Designing a Nanobody Against the Mitochondrial ATP Synthase Gamma Subunit

Target, the gamma subunit of mitochondrial ATP synthase (ATPC) from Arabidopsis thaliana: ISTQVVRNRMKSVKNIQKITKAMKMVAASKLRAVQGRAENSRGLWQPFTALLGDNPSIDVKKSVVVTLSSDKGLCGGINSTVVKVSRALYKLNAGPEKEVQFVIVGEKAKAIMFRDSKNDIVLSVTELNKNPLNYAQVSVLADDILKNVEFDALRIVYNKFHSVVAFLPTVSTVLSPEIIEKESEIGGKLGELDSYEIEGGETKGEILQNLAEFQFSCVMFNAVLENACSEMGARMSAMDSSSRNAGEMLDRLTLTYNRTRQASITTELIEIISGASALEAAK

Starting binder, a 124-residue nanobody: EVQLVESGGGVVQPGRSLRLSCAASGFTFSDYAMHWVRQAPGKGLEWIGYIYYSGSTFYNPSLKSLVTISRDDSTNTLYLQMNSLRAEDTAIYYCARLPKYYSWSGTRLSFDYWGKGTLVTVSS

Co-folded model of the target and the binder:
């Protein structure tokens, strides 16, 4: 193997190192822009879950799994993780008289799930993050889901942001107004709501509908922000690892290049070049 | 090419029933939820209801007792059965498809393909 082949591999690895460093810095900037908002949105829906009841294992006839993923790759296991959880929820809730359907947000989960779940996908949305994420835009998407998808329980699957090195796969459950009302008739937490007098002509059903809609909008807003943070954090970590691996490969190629110049060509260059090629394929 | 063609409209007397058809082609009909929408003269669009690929139906609450939506996936045909027709049911009736896979635009999801419509006139 000639010194020119080693030199060309060094140039390729150096370019990958530069690109991954730049991608890390962009992801870091995006994470800083959204992290505080995600953390601040965590409390929006918790009081509603306490009021409306929380039974994530409730046995219902129609479950809809909302799978949140990214549109862009190179973010570690973010997307494979939510697909795995979504498939597990399907397996747990599907049956002869039980239906499970998917709503997919993001191109990456869509691409993976098209192979084996296409017939169960009722809605797929991409490029949500192309526009700035704010409550108003996420609430329009949430409303489109509520108006176009029938469900007894919605299960939102996302990666809750913990740190740039950790994200937590999370499932948040939102029940339909009909299920909430049925649970209140058997003496659940919602029975406390019945003690309040409601004036202005609204029925209990209309109030439950409004509360469920608001709950879902808040959960979706938080989940979308959390998943965006986890995506950026995972991309930072992936890019950092790739940049370090490229640096180590460059050091080995540099040493091999110098030895080859002094002692002619050696067969060890083939193995090093193969390693550099494998690192390039990881993108 | 996606095509939706409505038929079965015409002049009917009040109190009578009418069944509209929508022939679909150019896409996998059995994969989509299908909608019926109508527009009375001088009015905006009014959503009637839809039917899932599973056969489950959902209706505008104000029309729920008056209409039935069905589908035949073997003939790629969507149906709207209307009963006890009233003069206010005079409208152009459209079948429509809502996109299932789409890029987010920041605005409400809207129908991507419509038929040309079929006119129903309810008059004595």
């Amino acid at each position: 193997i000639s010194t020119q082949v080693v030199r060309n591999r060094m140039k390729s690895v150096k370019n990958i190192q530069k690109i991954t460093k730049a991608m890390k810095m962009v992801a870091a900037s995006k994470l800083r822009a959204v992290q505080g908002r995600a953390e601040n949105s965590r409390g929006l829906w918790q009081p509603f879950t306490a009021l409306l009841g929380d039974n994530p294992s409730i046995d219902v006839k129609k479950s809809v799994v909302v799978t949140l993923s990214s549109d862009k790759g190179l973010c570690g296991g973010i997307n494979s993780t939510v697909v795995k959880v979504s498939r597990a929820l399907y397996k747990l809730n599907a049956g002869p008289e039980k239906e499970v359907q998917f709503v997919i947000v993001g191109e990456k989960a869509k691409a993976i799930m098209f192979r084996d779940s296409k017939n169960d996908i009722v809605l797929s949305v991409t490029e949500l993050n192309k526009n700035p994420l704010n409550y108003a835009q996420v609430s329009v998407l949430a409303d489109d889901i509520l108006k176009n998808v029938e469900f007894d329980a919605l299960r939102i699957v996302y990666n809750k942001f913990h740190s740039v090195v950790a994200f937590l796969p999370t499932v948040s459950t939102v029940l339909s107004p009909e299920i909430i009302e049925k649970e209140s008739e058997i003496g659940g937490k919602l029975g406390e709501l019945d003690s309040y007098e409601i004036e202005g002509g609204e029925t209990k059903g209309e109030i439950l509908q409004n509360l469920a809609e608001f709950q879902f909008s808040c959960v979706m807003f938080n989940a979308v922000l959390e998943n965006a943070c986890s995506e950026m954090g995972a991309r930072m970590s992936a890019m950092d690892s790739s940049s370090r691996n490229a640096g180590e490969m460059l050091d080995r190629l540099t040493l091999t290049y110098n030895r080859t110049r002094q002692a002619s060509i050696t067969t060890e260059l083939i193995e090093i070049i193969s390693g550099a090629s494998a690192l390039e394929a990881a993108k | 090419e996606v095509q939706l063609v409505e038929s079965g409209g015409g002049v009917v007397q009040p109190g009578r029933s009418l069944r509209l058809s929508c022939a679909a082609s150019g896409f996998t009909f059995s994969d989509y939820a299908m909608h019926w929408v109508r527009q009375a003269p001088g009015k905006g669009l009014e959503w009637i209801g839809y039917i899932y690929y599973s056969g489950s139906t959902f209706y505008n609450p104000s029309l729920k007792s008056l209409v039935t939506i069905s589908r035949d996936d073997s003939t790629n045909t969507l149906y709207l059965q209307m009963n006890s027709l009233r003069a206010e049911d005079t409208a152009i009736y459209y079948c429509a498809r809502l996109p299932k896979y789409y890029s987010w635009s920041g605005t409400r999801l809207s129908f991507d393909y419509w038929g040309k419509g079929t006119l129903v006139t309810v008059s004595s």

Numbering is sequential along each chain, not by an antibody scheme. All structures and binding effects here are computed, not measured.

The site combines a target strand with neighboring helices. Binder CDR3 residues K100, Y102 and W104 pair backbone to backbone with target S124 and T126, while binder R108 and L109 meet the helix bearing target D143 and D144. CDR2 reaches the end of that helix and the following loop, around target N148 and E150. Each variant is made from, and compared with, the best design so far, called the parent sequence.

1. The A33W and Y50N changes are predicted to hurt binding. In the parent, binder A33 in CDR1 has no lasting target contact, and Y50 in CDR2 only grazes target K147 through E150. The variant cannot be placed reliably on the target. A bulky tryptophan may crowd the interface, but its effect cannot be separated from losing the tyrosine. Neither mutation is kept.

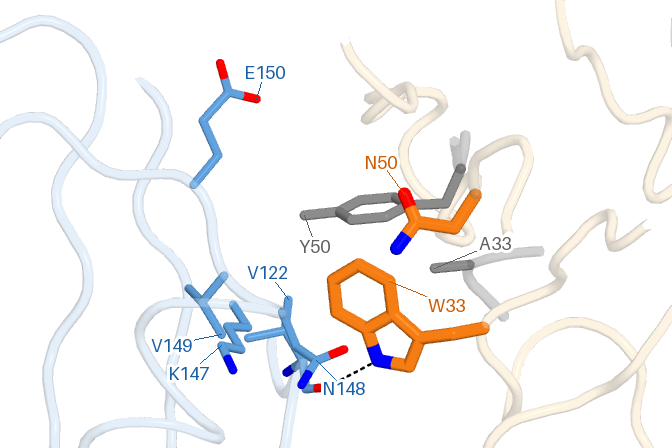
A33W and Y50N near target V122 and K147 through E150, with old side chains gray, new ones orange and target residues blue. Each close-up shows one of several predicted models, with close polar atoms joined by dashes; the text goes by what most predictions agree on, which may be fewer bonds.

2. What the Y50R, K97R-reversing pair of positions receives here is Y50R and R97K, and the predicted effect is improved binding. Binder R50 rests against target K147, which the tyrosine only brushed, while CDR3 position 97 has no steady contact in either form. Binder Y52 trades a hydrogen bond to the backbone of target E150 for one to L146, and binder Y53 and L98 gain packing on target Q101 and K147, respectively. Arginine and lysine are both positive, so any benefit at position 50 plausibly involves packing by the long side chain. Both mutations enter the parent sequence.

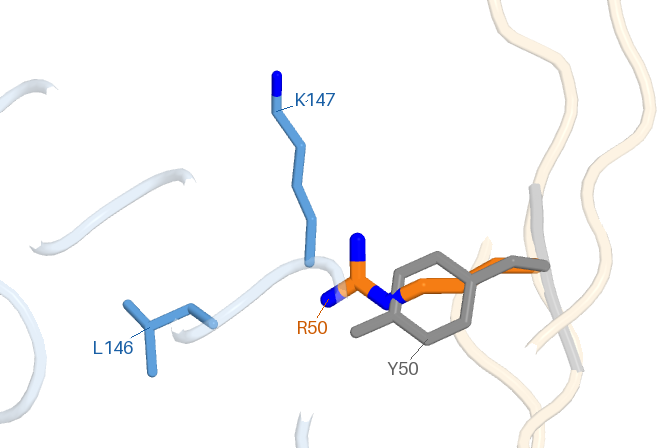
Y50R beside target L146 and K147, with the old binder superimposed on the new pose.

3. Combining H35S, R50Y and K97R makes the modelled interaction much weaker. This undoes the previous pair and shortens binder H35, a CDR1 residue lightly touching target K147. No dependable pose emerges, so lost support around that lysine is only a possible explanation. The parent stays.

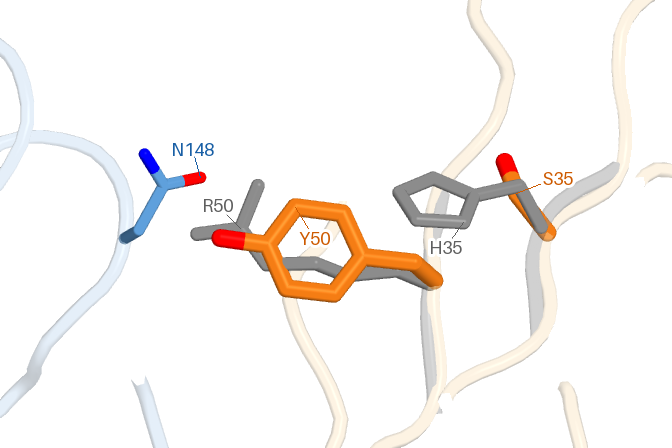
R50Y and H35S near target N148, with the old binder superimposed on the new pose.

4. The R50N, K97R, T107P variant shows greatly reduced predicted binding and is dropped. It removes the arginine lying against target K147 and places proline in CDR3, where binder T107 skims target V140 and D144. Proline restricts the backbone and might distort the loop, but there is no trustworthy pose to confirm this.

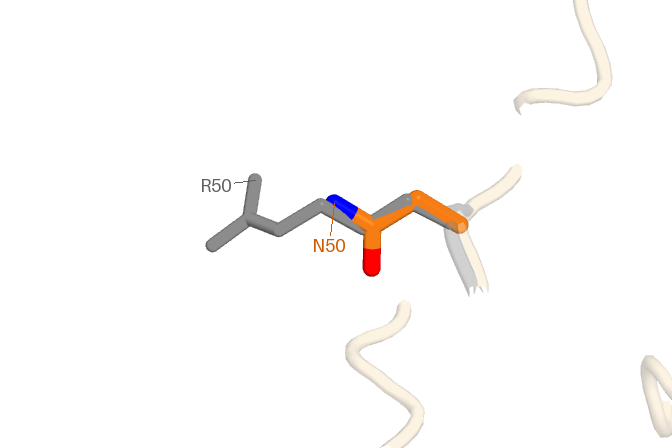
R50N, with the old binder overlaid on the new pose and no target residue near enough to draw.

5. With R50N, K97R and P99S, computed binding is sharply diminished, and the parent stands. Binder P99 has only marginal contact with target L123 and N148, and the variant's placement is uncertain. The proline may hold CDR3 in shape for strand pairing, although the accompanying mutations could also be responsible.

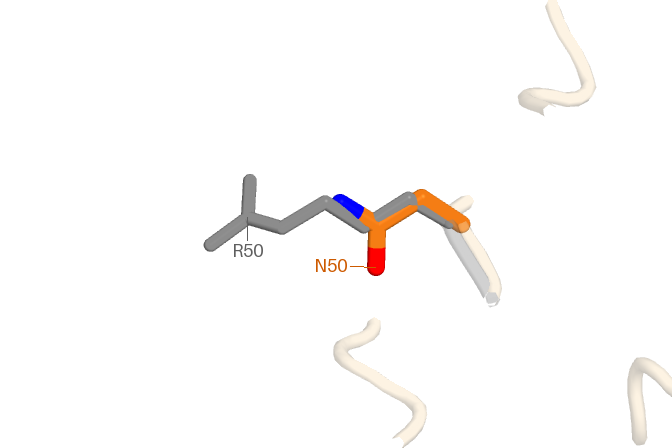
R50N in an overlay of the old binder on the new pose, with no target residue within drawing distance.

6. The R50N, S54K and K97R changes seem, in the model, to hurt binding. Binder position 54 in CDR2 exchanges a hydrogen bond with target E150 for a salt bridge with target E99. Meanwhile binder N50 scarcely reaches target K147, and binder L98 stops packing on it. The new charge pair apparently does not cover these losses, and the variant is set aside.

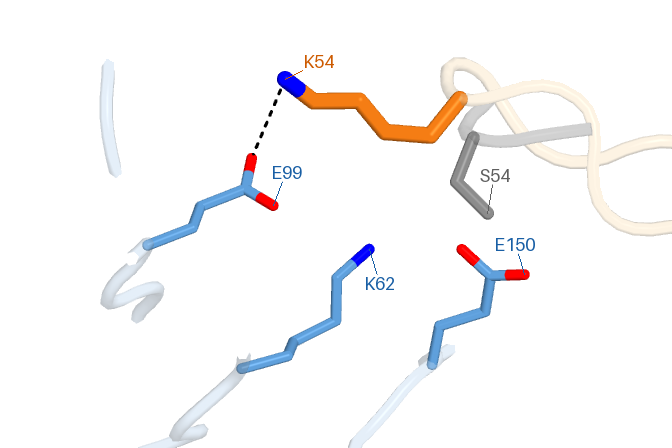
S54K among target K62, E99 and E150.

7. What R50N, K97R and T107Y do to predicted binding is reduce it. Binder Y107 remains as peripheral to target V140 and D144 as the threonine was. Binder N50 hydrogen-bonds to the backbone of target K147, but packing on that lysine by binder positions 50 and 98 disappears, which may be the cost. The parent is unchanged.

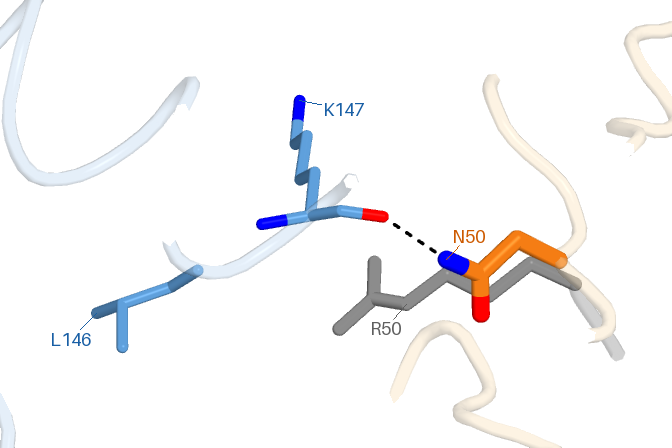
R50N beside target L146 and K147.

8. Relative to the parent sequence, A33T with L98F makes the predicted interaction stronger. Where alanine hardly reached the target, binder T33 packs against target N148 and hydrogen-bonds to its backbone. Binder F98 covers target K147 and N148 as leucine did, now with a broad aromatic face, and binder S54 gains a hydrogen bond to target K62. A snugger fit around the helix end is a reasonable inference, though neither mutation is tested alone. Both are carried forward.

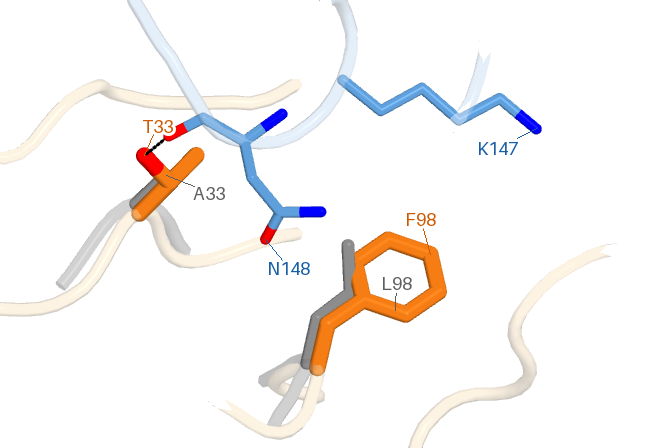
L98F and A33T against target K147 and N148.

9. The T33S, R50N, K97R variant shows essentially unchanged predicted binding. Binder S33 still packs and hydrogen-bonds at target N148, and binder H35 adds a hydrogen bond there. Target K147 loses packing from binder positions 50 and 98 but gains it from binder W47 and Y52, while its backbone bonds to binder N50. These exchanges may balance out, so R50 and K97 appear replaceable in this setting. With no gain, the parent is retained.

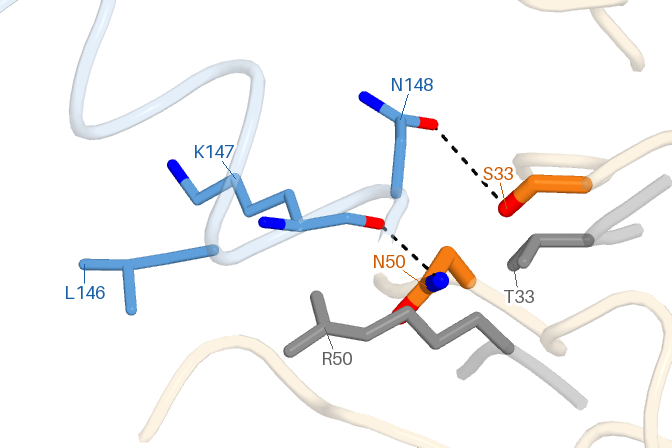
T33S and R50N near target L146, K147 and N148.

10. With R50N, K97R and F98I, expected binding is diminished. Binder N50, H35, W47 and Y52 make the same new contacts as in variant 9, and binder I98 packs on target N148 but not K147. The comparison suggests that phenylalanine suits this spot better than branched isoleucine. However, binder F98 also loses that lysine contact in variant 9, so contacts alone do not explain the difference. The variant is discarded.

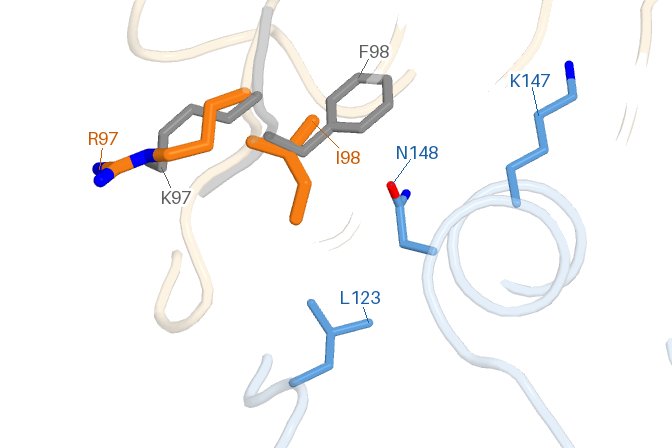
F98I and K97R with target L123, K147 and N148.

11. The F98N, K100W and Y102Q changes are predicted to hurt badly. In the parent, binder F98 covers the helix end, while K100 and Y102 pair with the strand and lie against target V122, L123 and V125. The variant has no convincing pose. Replacing two aromatic rings with polar amides probably sacrifices packing, and the tryptophan may not fit, but the blame cannot be divided. None is kept.

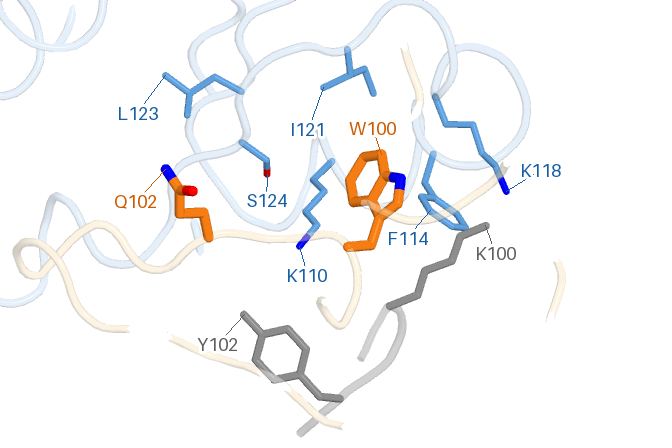
K100W and Y102Q near target F114, K118, I121, L123 and S124, with the old binder superimposed on the new pose.

12. What Y53R does to computed binding is improve it slightly. The binder's CDR2 tyrosine packed on target Q101 and V122 and hydrogen-bonded to target Q101 and the E150 backbone. Arginine instead forms a salt bridge with target E99. Elsewhere, binder Y101 gains packing on target K110, and binder T33 loses it on target N148. Giving up several contacts for a charge pair may explain the small margin. R53 joins the parent sequence.

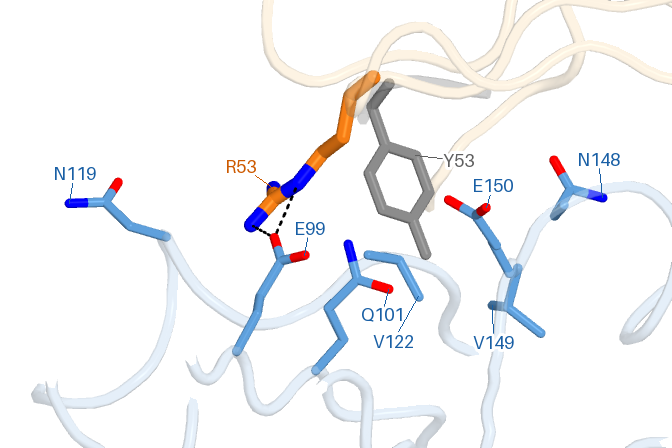
Y53R with target E99, Q101, V122 and E150.

13. Relative to the parent sequence, T33N with L109K makes the modelled interaction neither stronger nor weaker. Binder N33 keeps the hydrogen bond to the backbone of target N148. In CDR3, binder K109 loses leucine's packing on target D144, but its backbone still bonds to that aspartate and now also to target K147. Gains and losses elsewhere appear to cancel, and the parent remains.

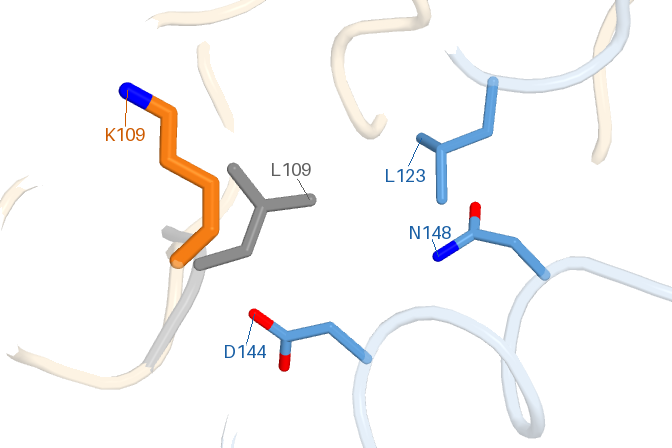
L109K near target L123, D144 and N148.

14. The K100D variant shows far weaker predicted binding and is rejected. Binder K100 hydrogen-bonds to the backbone of target I121, lies along target V122 and pairs with target S124. With aspartate, no reliable pose is found. This lone mutation shows that the side chain matters, probably because a short, negative group can neither reproduce lysine's packing nor donate a hydrogen bond to a backbone carbonyl.

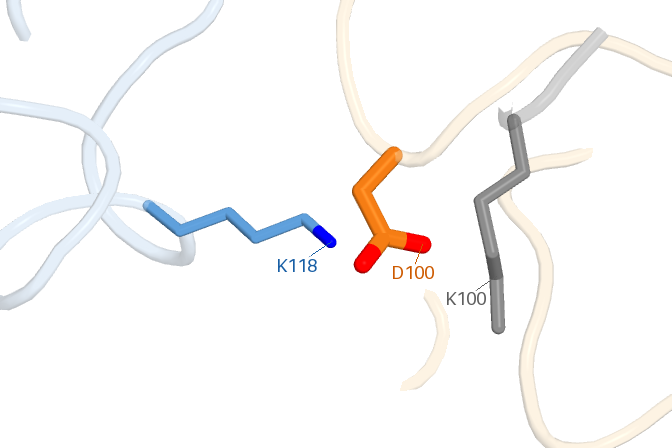
K100D near target K118, with the old binder superimposed on the new pose.

The best design is variant 12, which carries A33T, Y50R, Y53R, R97K and L98F and is predicted to bind far better than the start, with a confidently modelled interface.

Final sequence: EVQLVESGGGVVQPGRSLRLSCAASGFTFSDYTMHWVRQAPGKGLEWIGRIYRSGSTFYNPSLKSLVTISRDDSTNTLYLQMNSLRAEDTAIYYCAKFPKYYSWSGTRLSFDYWGKGTLVTVSS

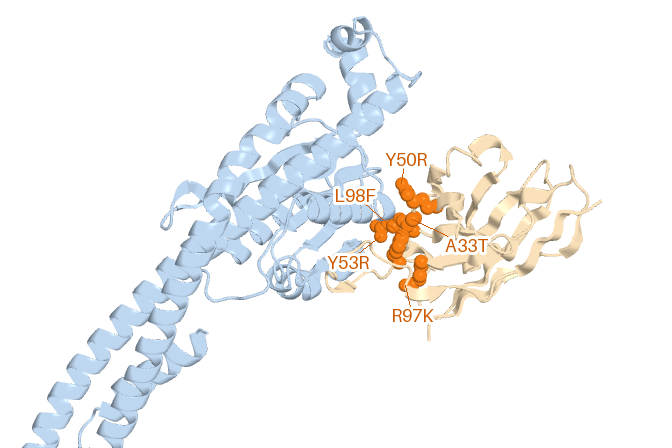
The whole final complex, with the target pale blue, the binder pale orange and side chains that differ from the start as orange spheres.

The predictions favor a CDR3 that pairs with the target strand at S124 and T126, with lysine at binder position 100 and aromatic Y101, Y102 and W104 covering nearby hydrophobic surface. Binder R108 and L109 meet target D143 and D144, although the roles of binder Y101, W104 and R108 rest on contacts alone.

Around target K147 and N148, the models prefer a small hydrogen-bonding residue at binder position 33 together with phenylalanine at 98. Binder R50 with K97 is the most consistent pairing, though N50 with R97 matches it alongside S33 and F98. Binder Y52, S54 and S56 engage target E150, and arginine at binder position 53 adds a little, probably through target E99.

The clearest thing to avoid is aspartate at binder position 100. Combinations that strip the aromatics from 98 and 102, put tryptophan at 33, or add or remove a CDR3 proline also fare poorly in the predictions, though their individual mutations remain unseparated.